The starting design was a 77-residue helical minibinder that could not be placed with confidence on its target, an Actinomycetota protein of the pyridoxamine 5'-phosphate oxidase family.

Target sequence: MPKPHELDLPTCERLLWRGAFGRVGMVSPRGPEIVPVNYAVHGQAVLVHTAADGILARHANGADLVFEVDAVDHDYWRGFSVVARGRGELLDSLPEGATPPRAWAGGERRQVLRIAWSELTGRAVGRATGLETLLPVHRAFG

Starting binder: RTVKEITDEEVDKAAERMKDDKDKALLKKTFADFKKEHGKDMKMDDMESVLLKNMNKFTKEDRKVVLDAIDAMEAKQ

The two are predicted to dock like this:
Amino acid sequence: MPKPHELDLPTCERLLWRGAFGRVGMVSPRGPEIVPVNYAVHGQAVLVHTAADGILARHANGADLVFEVDAVDHDYWRGFSVVARGRGELLDSLPEGATPPRAWAGGERRQVLRIAWSELTGRAVGRATGLETLLPVHRAFG
Amino acid sequence: RTVKEITDEEVDKAAERMKDDKDKALLKKTFADFKKEHGKDMKMDDMESVLLKNMNKFTKEDRKVVLDAIDAMEAKQ
Repeated sequence: MPKPHELDLPTCERLLWRGAFGRVGMVSPRGPEIVPVNYAVHGQAVLVHTAADGILARHANGADLVFEVDAVDHDYWRGFSVVARGRGELLDSLPEGATPPRAWAGGERRQVLRIAWSELTGRAVGRATGLETLLPVHRAFG
Repeated sequence: RTVKEITDEEVDKAAERMKDDKDKALLKKTFADFKKEHGKDMKMDDMESVLLKNMNKFTKEDRKVVLDAIDAMEAKQ
């Protein structure tokens, strides 16, 4: 059984750029929260569209957040996780040059949660090359 | 093979695959500036980091081409 090993920073960044779906971890008044999200990378930050009255819109601004993306291949005992840690910032619009996270049907997003990471770490199990092939290809059309 | 030889090869391949002419120019300029700055001290990790830091300047379609080039550089190192 392979043991986990640390990924270097460029590999973590590369895997974040390839992915499109992850989860935000935070603390709310009711305790720990895990919120599944579509995301995009902009510079050294994760961008997430927020629902105006959702948990992220209510509690993530100014909060210490964690964001995580992973993939596994059970047939070959391979997988990885990448964790970004940073303070949340709610924005009124996407930053210049940003690709929006996958949009919901309907109108414009009201706010964007930005997590500029102060720490980016990753771990993998199994062969370190080709980890990007574990991420699904996300297309807007079939 | 040296870092310079690998990166020259992969940047040329990436430029040929790019759809947007402005992106081709950006890639070549970014690499030329990197070579001038680093000279004989070029390291693969530094080149990859420069490309990743400039990723938002490329069109969405050509970002995949840049990521593929980085993966190829890693595989040949």

Nothing here was measured: every structure was predicted, and every ranking was inferred from those predictions. Each variant was built on the working design, the highest-ranked sequence up to that point, and compared with it.

## Variant 1

E48Q/E74K ranked far higher than the start and became the working design. The binder now had a defined pose. Gln48, on its third helix, packed against the target's Pro10 and Arg14 and hydrogen-bonded to Glu13, Arg14 and the Pro10 backbone. An amide can both donate and accept hydrogen bonds, which plausibly suited these mixed neighbours. Lys74, on the fourth helix, lay near the like-charged Arg14. The two edits' contributions could not be separated.

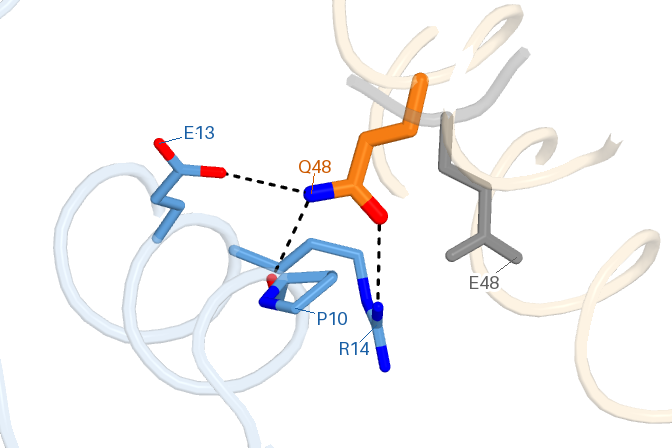
E48Q beside the target's Pro10, Glu13 and Arg14, with the old side chain gray, the new one orange and target residues blue. Throughout, dashed lines are the polar contacts of just the one model drawn; the discussion ignores those that don't recur across predictions.

## Variant 2

R63Q, on the fourth helix, also ranked far higher and was kept. Arg63 had hydrogen-bonded to the target's Thr99, whereas Gln63 only grazed Thr99 and Trp17. Elsewhere, the binder's Asp45 gained packing on Pro10, and Lys74 on Arg14. Removing a long, charged side chain may have let the helices settle better, since the local contacts did not explain the gain.

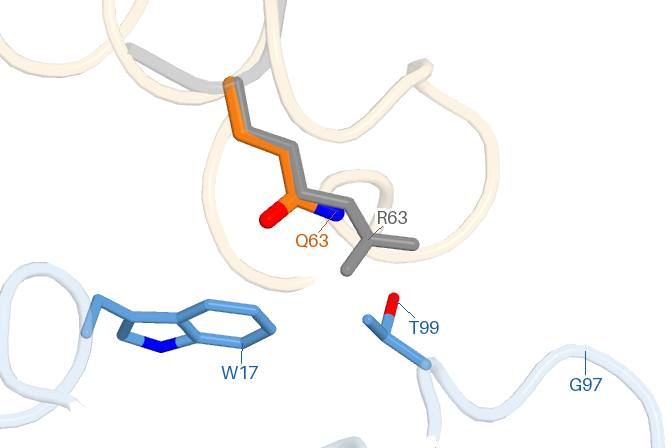
R63Q with the target's Trp17, Gly97 and Thr99.

## Variant 3

With L52I, the design ranked far lower. Leu52, on the third helix, had packed against the target's Glu13 and Trp17. Isoleucine reached only Trp17, and the binder's Asp45 lost Pro10. These side chains are isomers, so isoleucine's branching nearer the backbone probably spoiled the fit.

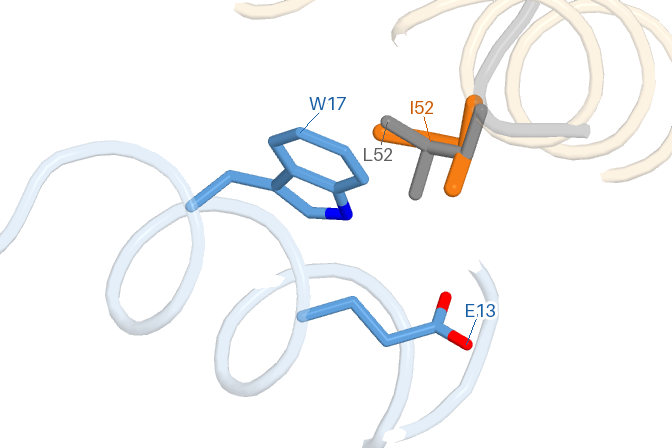
L52I with the target's Glu13 and Trp17.

## Variant 4

D45K/K74E ranked far lower. Lys45 kept the packing on the target's Pro10 and added a salt bridge to Asp8, while Glu74 made only glancing contact with Arg14. Both charges looked suitable, yet the binder's Gln48 lost its contacts with Pro10 and its hydrogen bond to Glu13. That disruption may have outweighed the new ion pair.

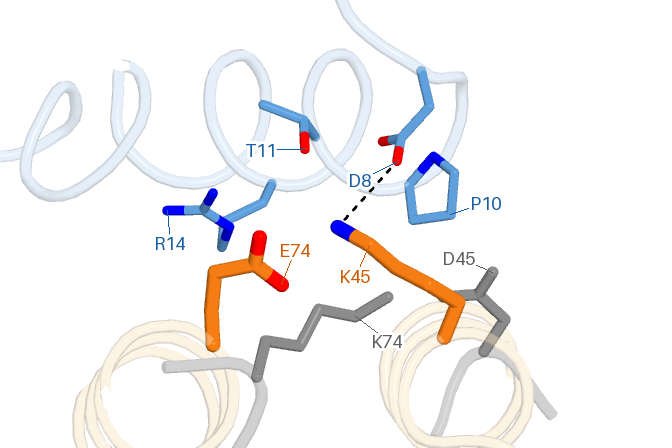
D45K/K74E with the target's Asp8, Pro10, Thr11 and Arg14.

## Variant 5

Q63E/D71H fell far lower in rank, and no reliable pose remained. Gln63 had contributed little contact, but Asp71, also on the fourth helix, had formed salt bridges with the target's Arg14 and Arg18, despite lying near Glu132. A mostly neutral histidine could not replace that charge. This was a likely cause, though Glu63 may have contributed.

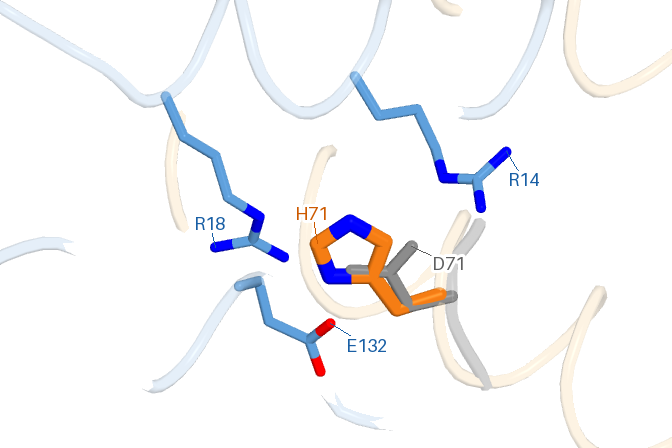
D71H laid onto the earlier design's pose, with the target's Arg14, Arg18 and Glu132.

## Variant 6

The pair L52N/I70V ranked far lower and could not be placed confidently. Leu52 had lain against the target's Glu13 and Trp17, and Ile70 against Arg14. Making the first polar and shortening the second presumably removed useful nonpolar surface from both helices.

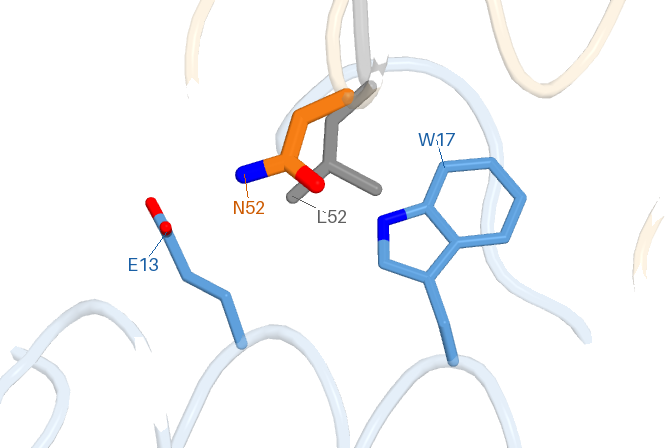
L52N laid onto the earlier design's pose, with the target's Glu13 and Trp17.

## Variant 7

L67D on its own ranked far lower, leaving the pose uncertain. Leu67, on the fourth helix, had packed against the target's Arg14, Trp17 and Arg18, and its backbone had hydrogen-bonded to Arg18. An acid might seem attractive between arginines, but their side chains also have hydrocarbon stems. Together with the tryptophan ring, these apparently called for a hydrophobic partner.

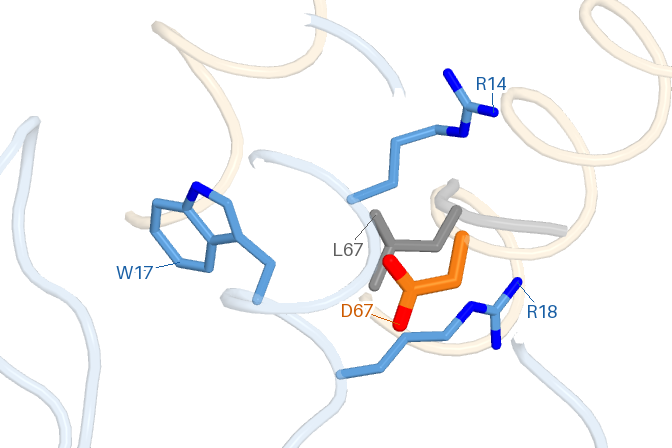
L67D laid onto the earlier design's pose, with the target's Arg14, Trp17 and Arg18.

## Variant 8

K60M/D68S ranked far lower, again without a dependable pose. On the fourth helix, Lys60 had merely brushed the target's Thr99, while Asp68 had formed a salt bridge with Arg18. Losing that bridge to a neutral serine was the more obvious explanation, but neither edit was tried alone.

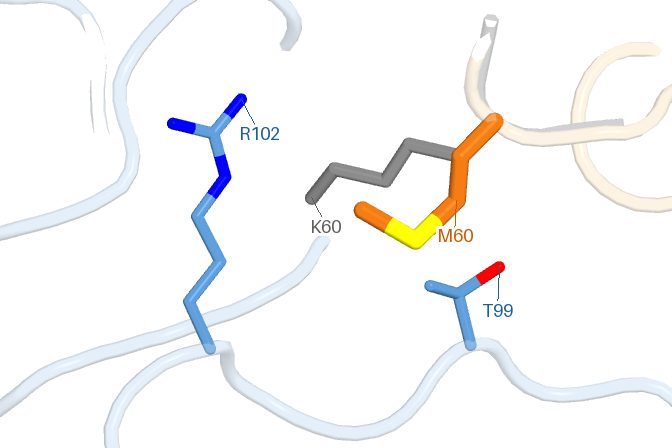
K60M with the target's Thr99 and Arg102.

## Variant 9

The conservative edit L67I ranked far lower. Ile67 still packed on the target's Arg18, but lacked leucine's contacts with Arg14 and Trp17 and the backbone hydrogen bond. The binder's Gln48 also lost its bond to Glu13, and Lys74 its packing on Arg14. Hydrophobicity alone was seemingly insufficient without leucine's shape.

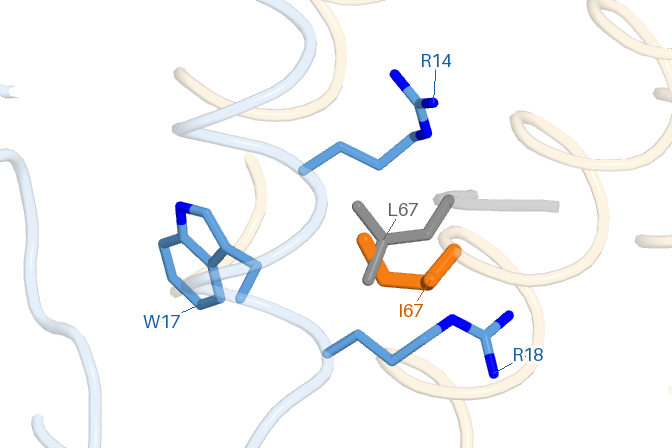
L67I with the target's Arg14, Trp17 and Arg18.

## Variant 10

N56S, on the third helix, sent the rank far lower. Asn56 had packed on the target's Trp17 and His42 and hydrogen-bonded to the backbone of Val41 and Gly43. Serine retained only the Gly43 bond, probably being too short to span the site. Again, the binder's Gln48 lost its bond to Glu13, and Lys74 its packing on Arg14.

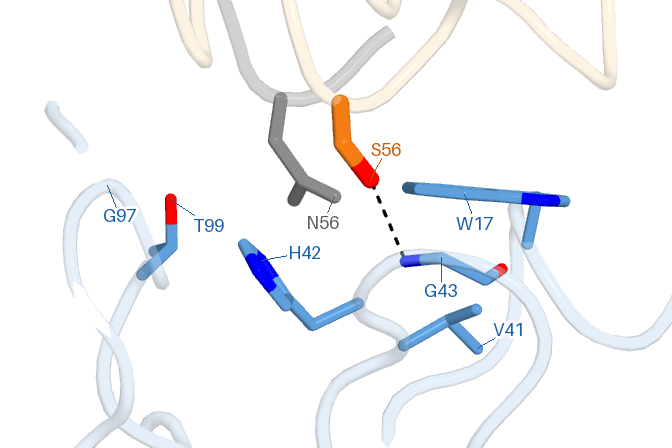
N56S with the target's Trp17, Val41, His42, Gly43, Gly97 and Thr99.

## Variant 11

L52M/M55L ranked far lower. Met52 kept leucine's contacts with the target's Glu13 and Trp17 and added Arg14, while Leu55 packed on Trp17 as methionine had. However, the binder's Asp45 lost Pro10, Gln48 lost its bond to Glu13, and Lys74 stopped packing on Arg14. The swap may have shifted the binder enough to loosen these other contacts.

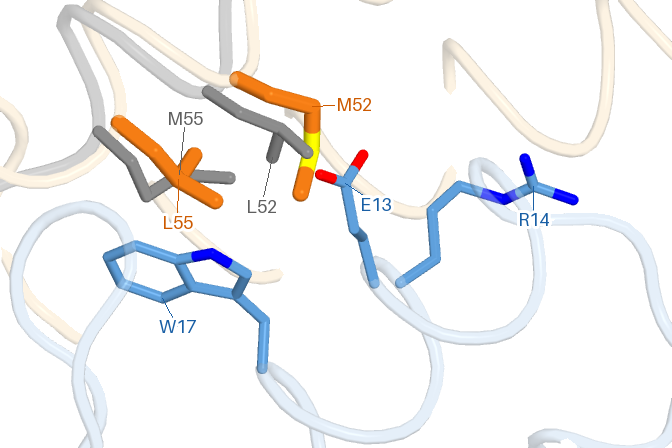
L52M/M55L with the target's Glu13, Arg14 and Trp17.

## Variant 12

K40P/I70L ranked higher and became the working design. The binder's position 40, in a loop, made no steady target contact before or after. Leu70 packed on the target's Arg14, as isoleucine had. Lys74, however, moved from the like-charged Arg14 to a salt bridge with Asp8. That exchange plausibly helped, whether it arose from altered packing at position 70 or a loop stiffened by proline.

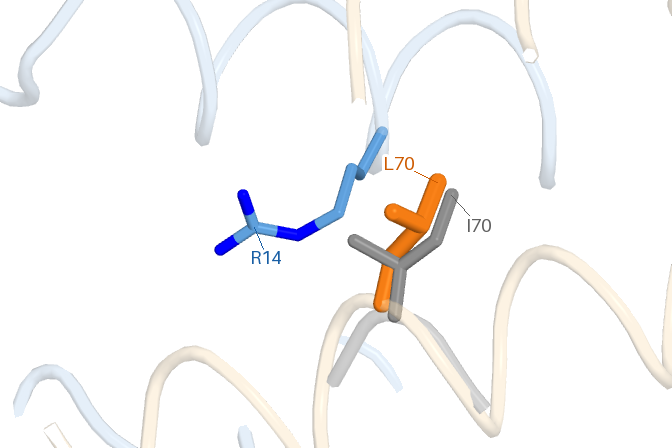
I70L with the target's Arg14.

## Variant 13

L52M/L67V ranked far lower, and the predicted pose became unreliable. Both leucines had packed on the target's Trp17, with Leu52 also touching Glu13 and Leu67 reaching Arg14 and Arg18. Valine branches near the backbone like isoleucine and is shorter still, so it probably fitted poorly, though Met52 may have shared the blame.

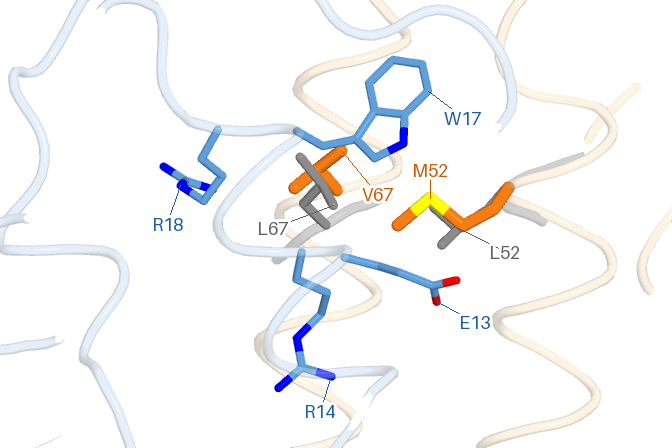
L52M/L67V with the target's Glu13, Arg14, Trp17 and Arg18.

## Variant 14

D68F/K74W came out far lower in rank. Phe68 packed on the target's Phe141, and Trp74 on Pro10 and Arg14, but their respective salt bridges to Arg18 and Asp8 were gone. The binder's Leu67 also lost its backbone bond to Arg18. Aromatic packing apparently did not compensate, even with the binder's Lys64 no longer near the like-charged Arg18.

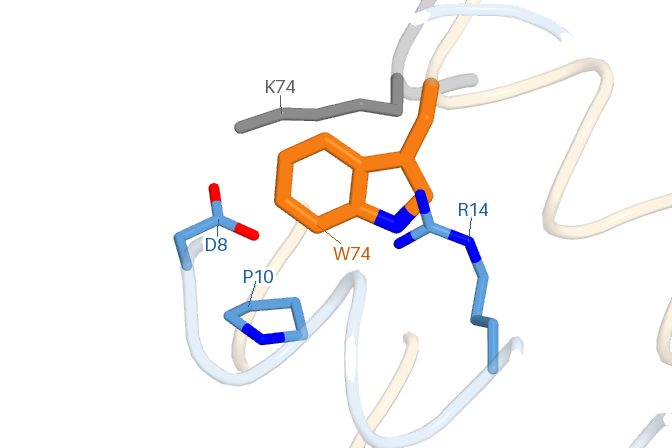
K74W with the target's Asp8, Pro10 and Arg14.

## Variant 15

Q48E/L70I, which restored two starting residues, ranked far lower. Glu48 packed on the target's Pro10 and formed a salt bridge with Arg14, but lacked glutamine's hydrogen bonds to Glu13 and the Pro10 backbone, plausibly because a carboxylate cannot donate them. Ile70 still packed on Arg14. Elsewhere in the binder, Lys74 lost its bridge to Asp8, Leu52 traded Trp17 for Arg14, and Gln63 packed on Trp17.

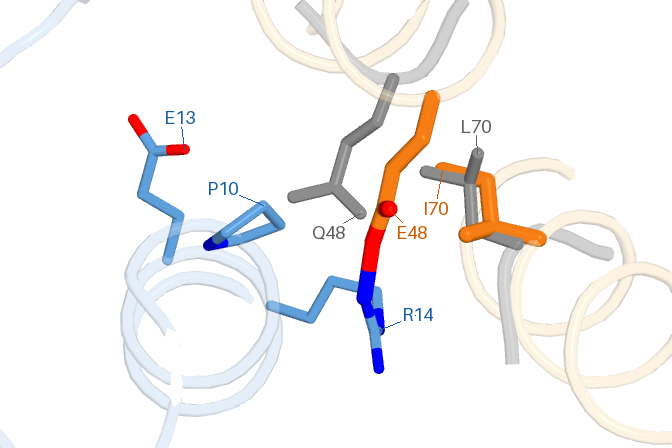
Q48E/L70I with the target's Pro10, Glu13 and Arg14.

## Variant 16

N56F/D71N ranked far lower, with no trustworthy placement. Phenylalanine could not reproduce Asn56's hydrogen bonds to the target's Val41 and Gly43, and may have been too bulky. Asparagine resembled Asp71 in shape but lacked the charge that had paired with Arg14 and Arg18. Either loss could have been responsible.

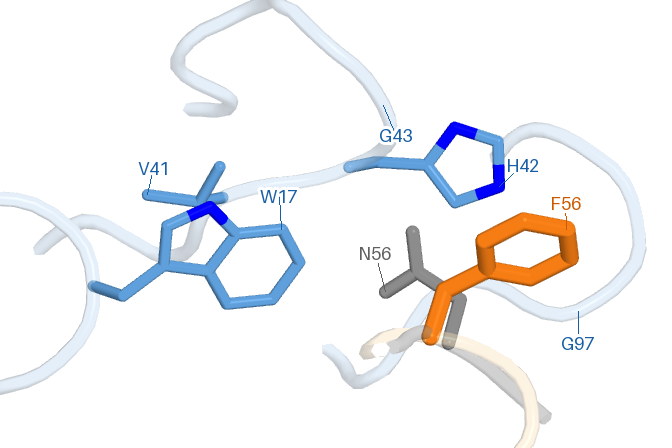
N56F laid onto the earlier design's pose, with the target's Trp17, Val41, His42, Gly43 and Gly97.

## What the predictions favor

Variant 12 was the best overall, carrying K40P/E48Q/R63Q/I70L/E74K. It ranked far higher than the start and had a confidently predicted interface.

Final binder: RTVKEITDEEVDKAAERMKDDKDKALLKKTFADFKKEHGPDMKMDDMQSVLLKNMNKFTKEDQKVVLDALDAMKAKQ

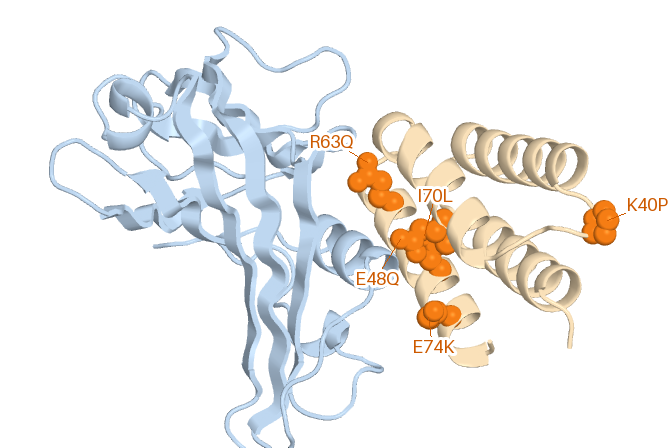
The whole final complex, with the target pale blue, the binder pale orange and side chains that differ from the start as orange spheres.

The predictions favored laying the binder's third and fourth helices against the target helix bearing Pro10, Glu13, Arg14, Trp17 and Arg18. Leu52, Met55 and Leu67 supplied hydrophobic packing around Trp17, and Leu70 covered Arg14. Leucine's shape appeared important at positions 52 and 67, where even isoleucine ranked far lower.

Around this core, the models favored amides: Gln48 for the target's Glu13, Arg14 and Pro10 backbone, and Asn56 for the backbone of Val41 and Gly43. Glutamine was also preferred to arginine at the binder's peripheral position 63. Charge pairing came from Asp68 facing Arg18, Asp71 facing Arg14 and Arg18, and Lys74 facing Asp8, although these positions were only ever edited alongside others.

The predictions argued against an acid in place of Leu67, shortening Asn56, and giving up the aspartates for neutral side chains. They also cautioned against adding a salt bridge or aromatic contact at the expense of existing packing and hydrogen bonds.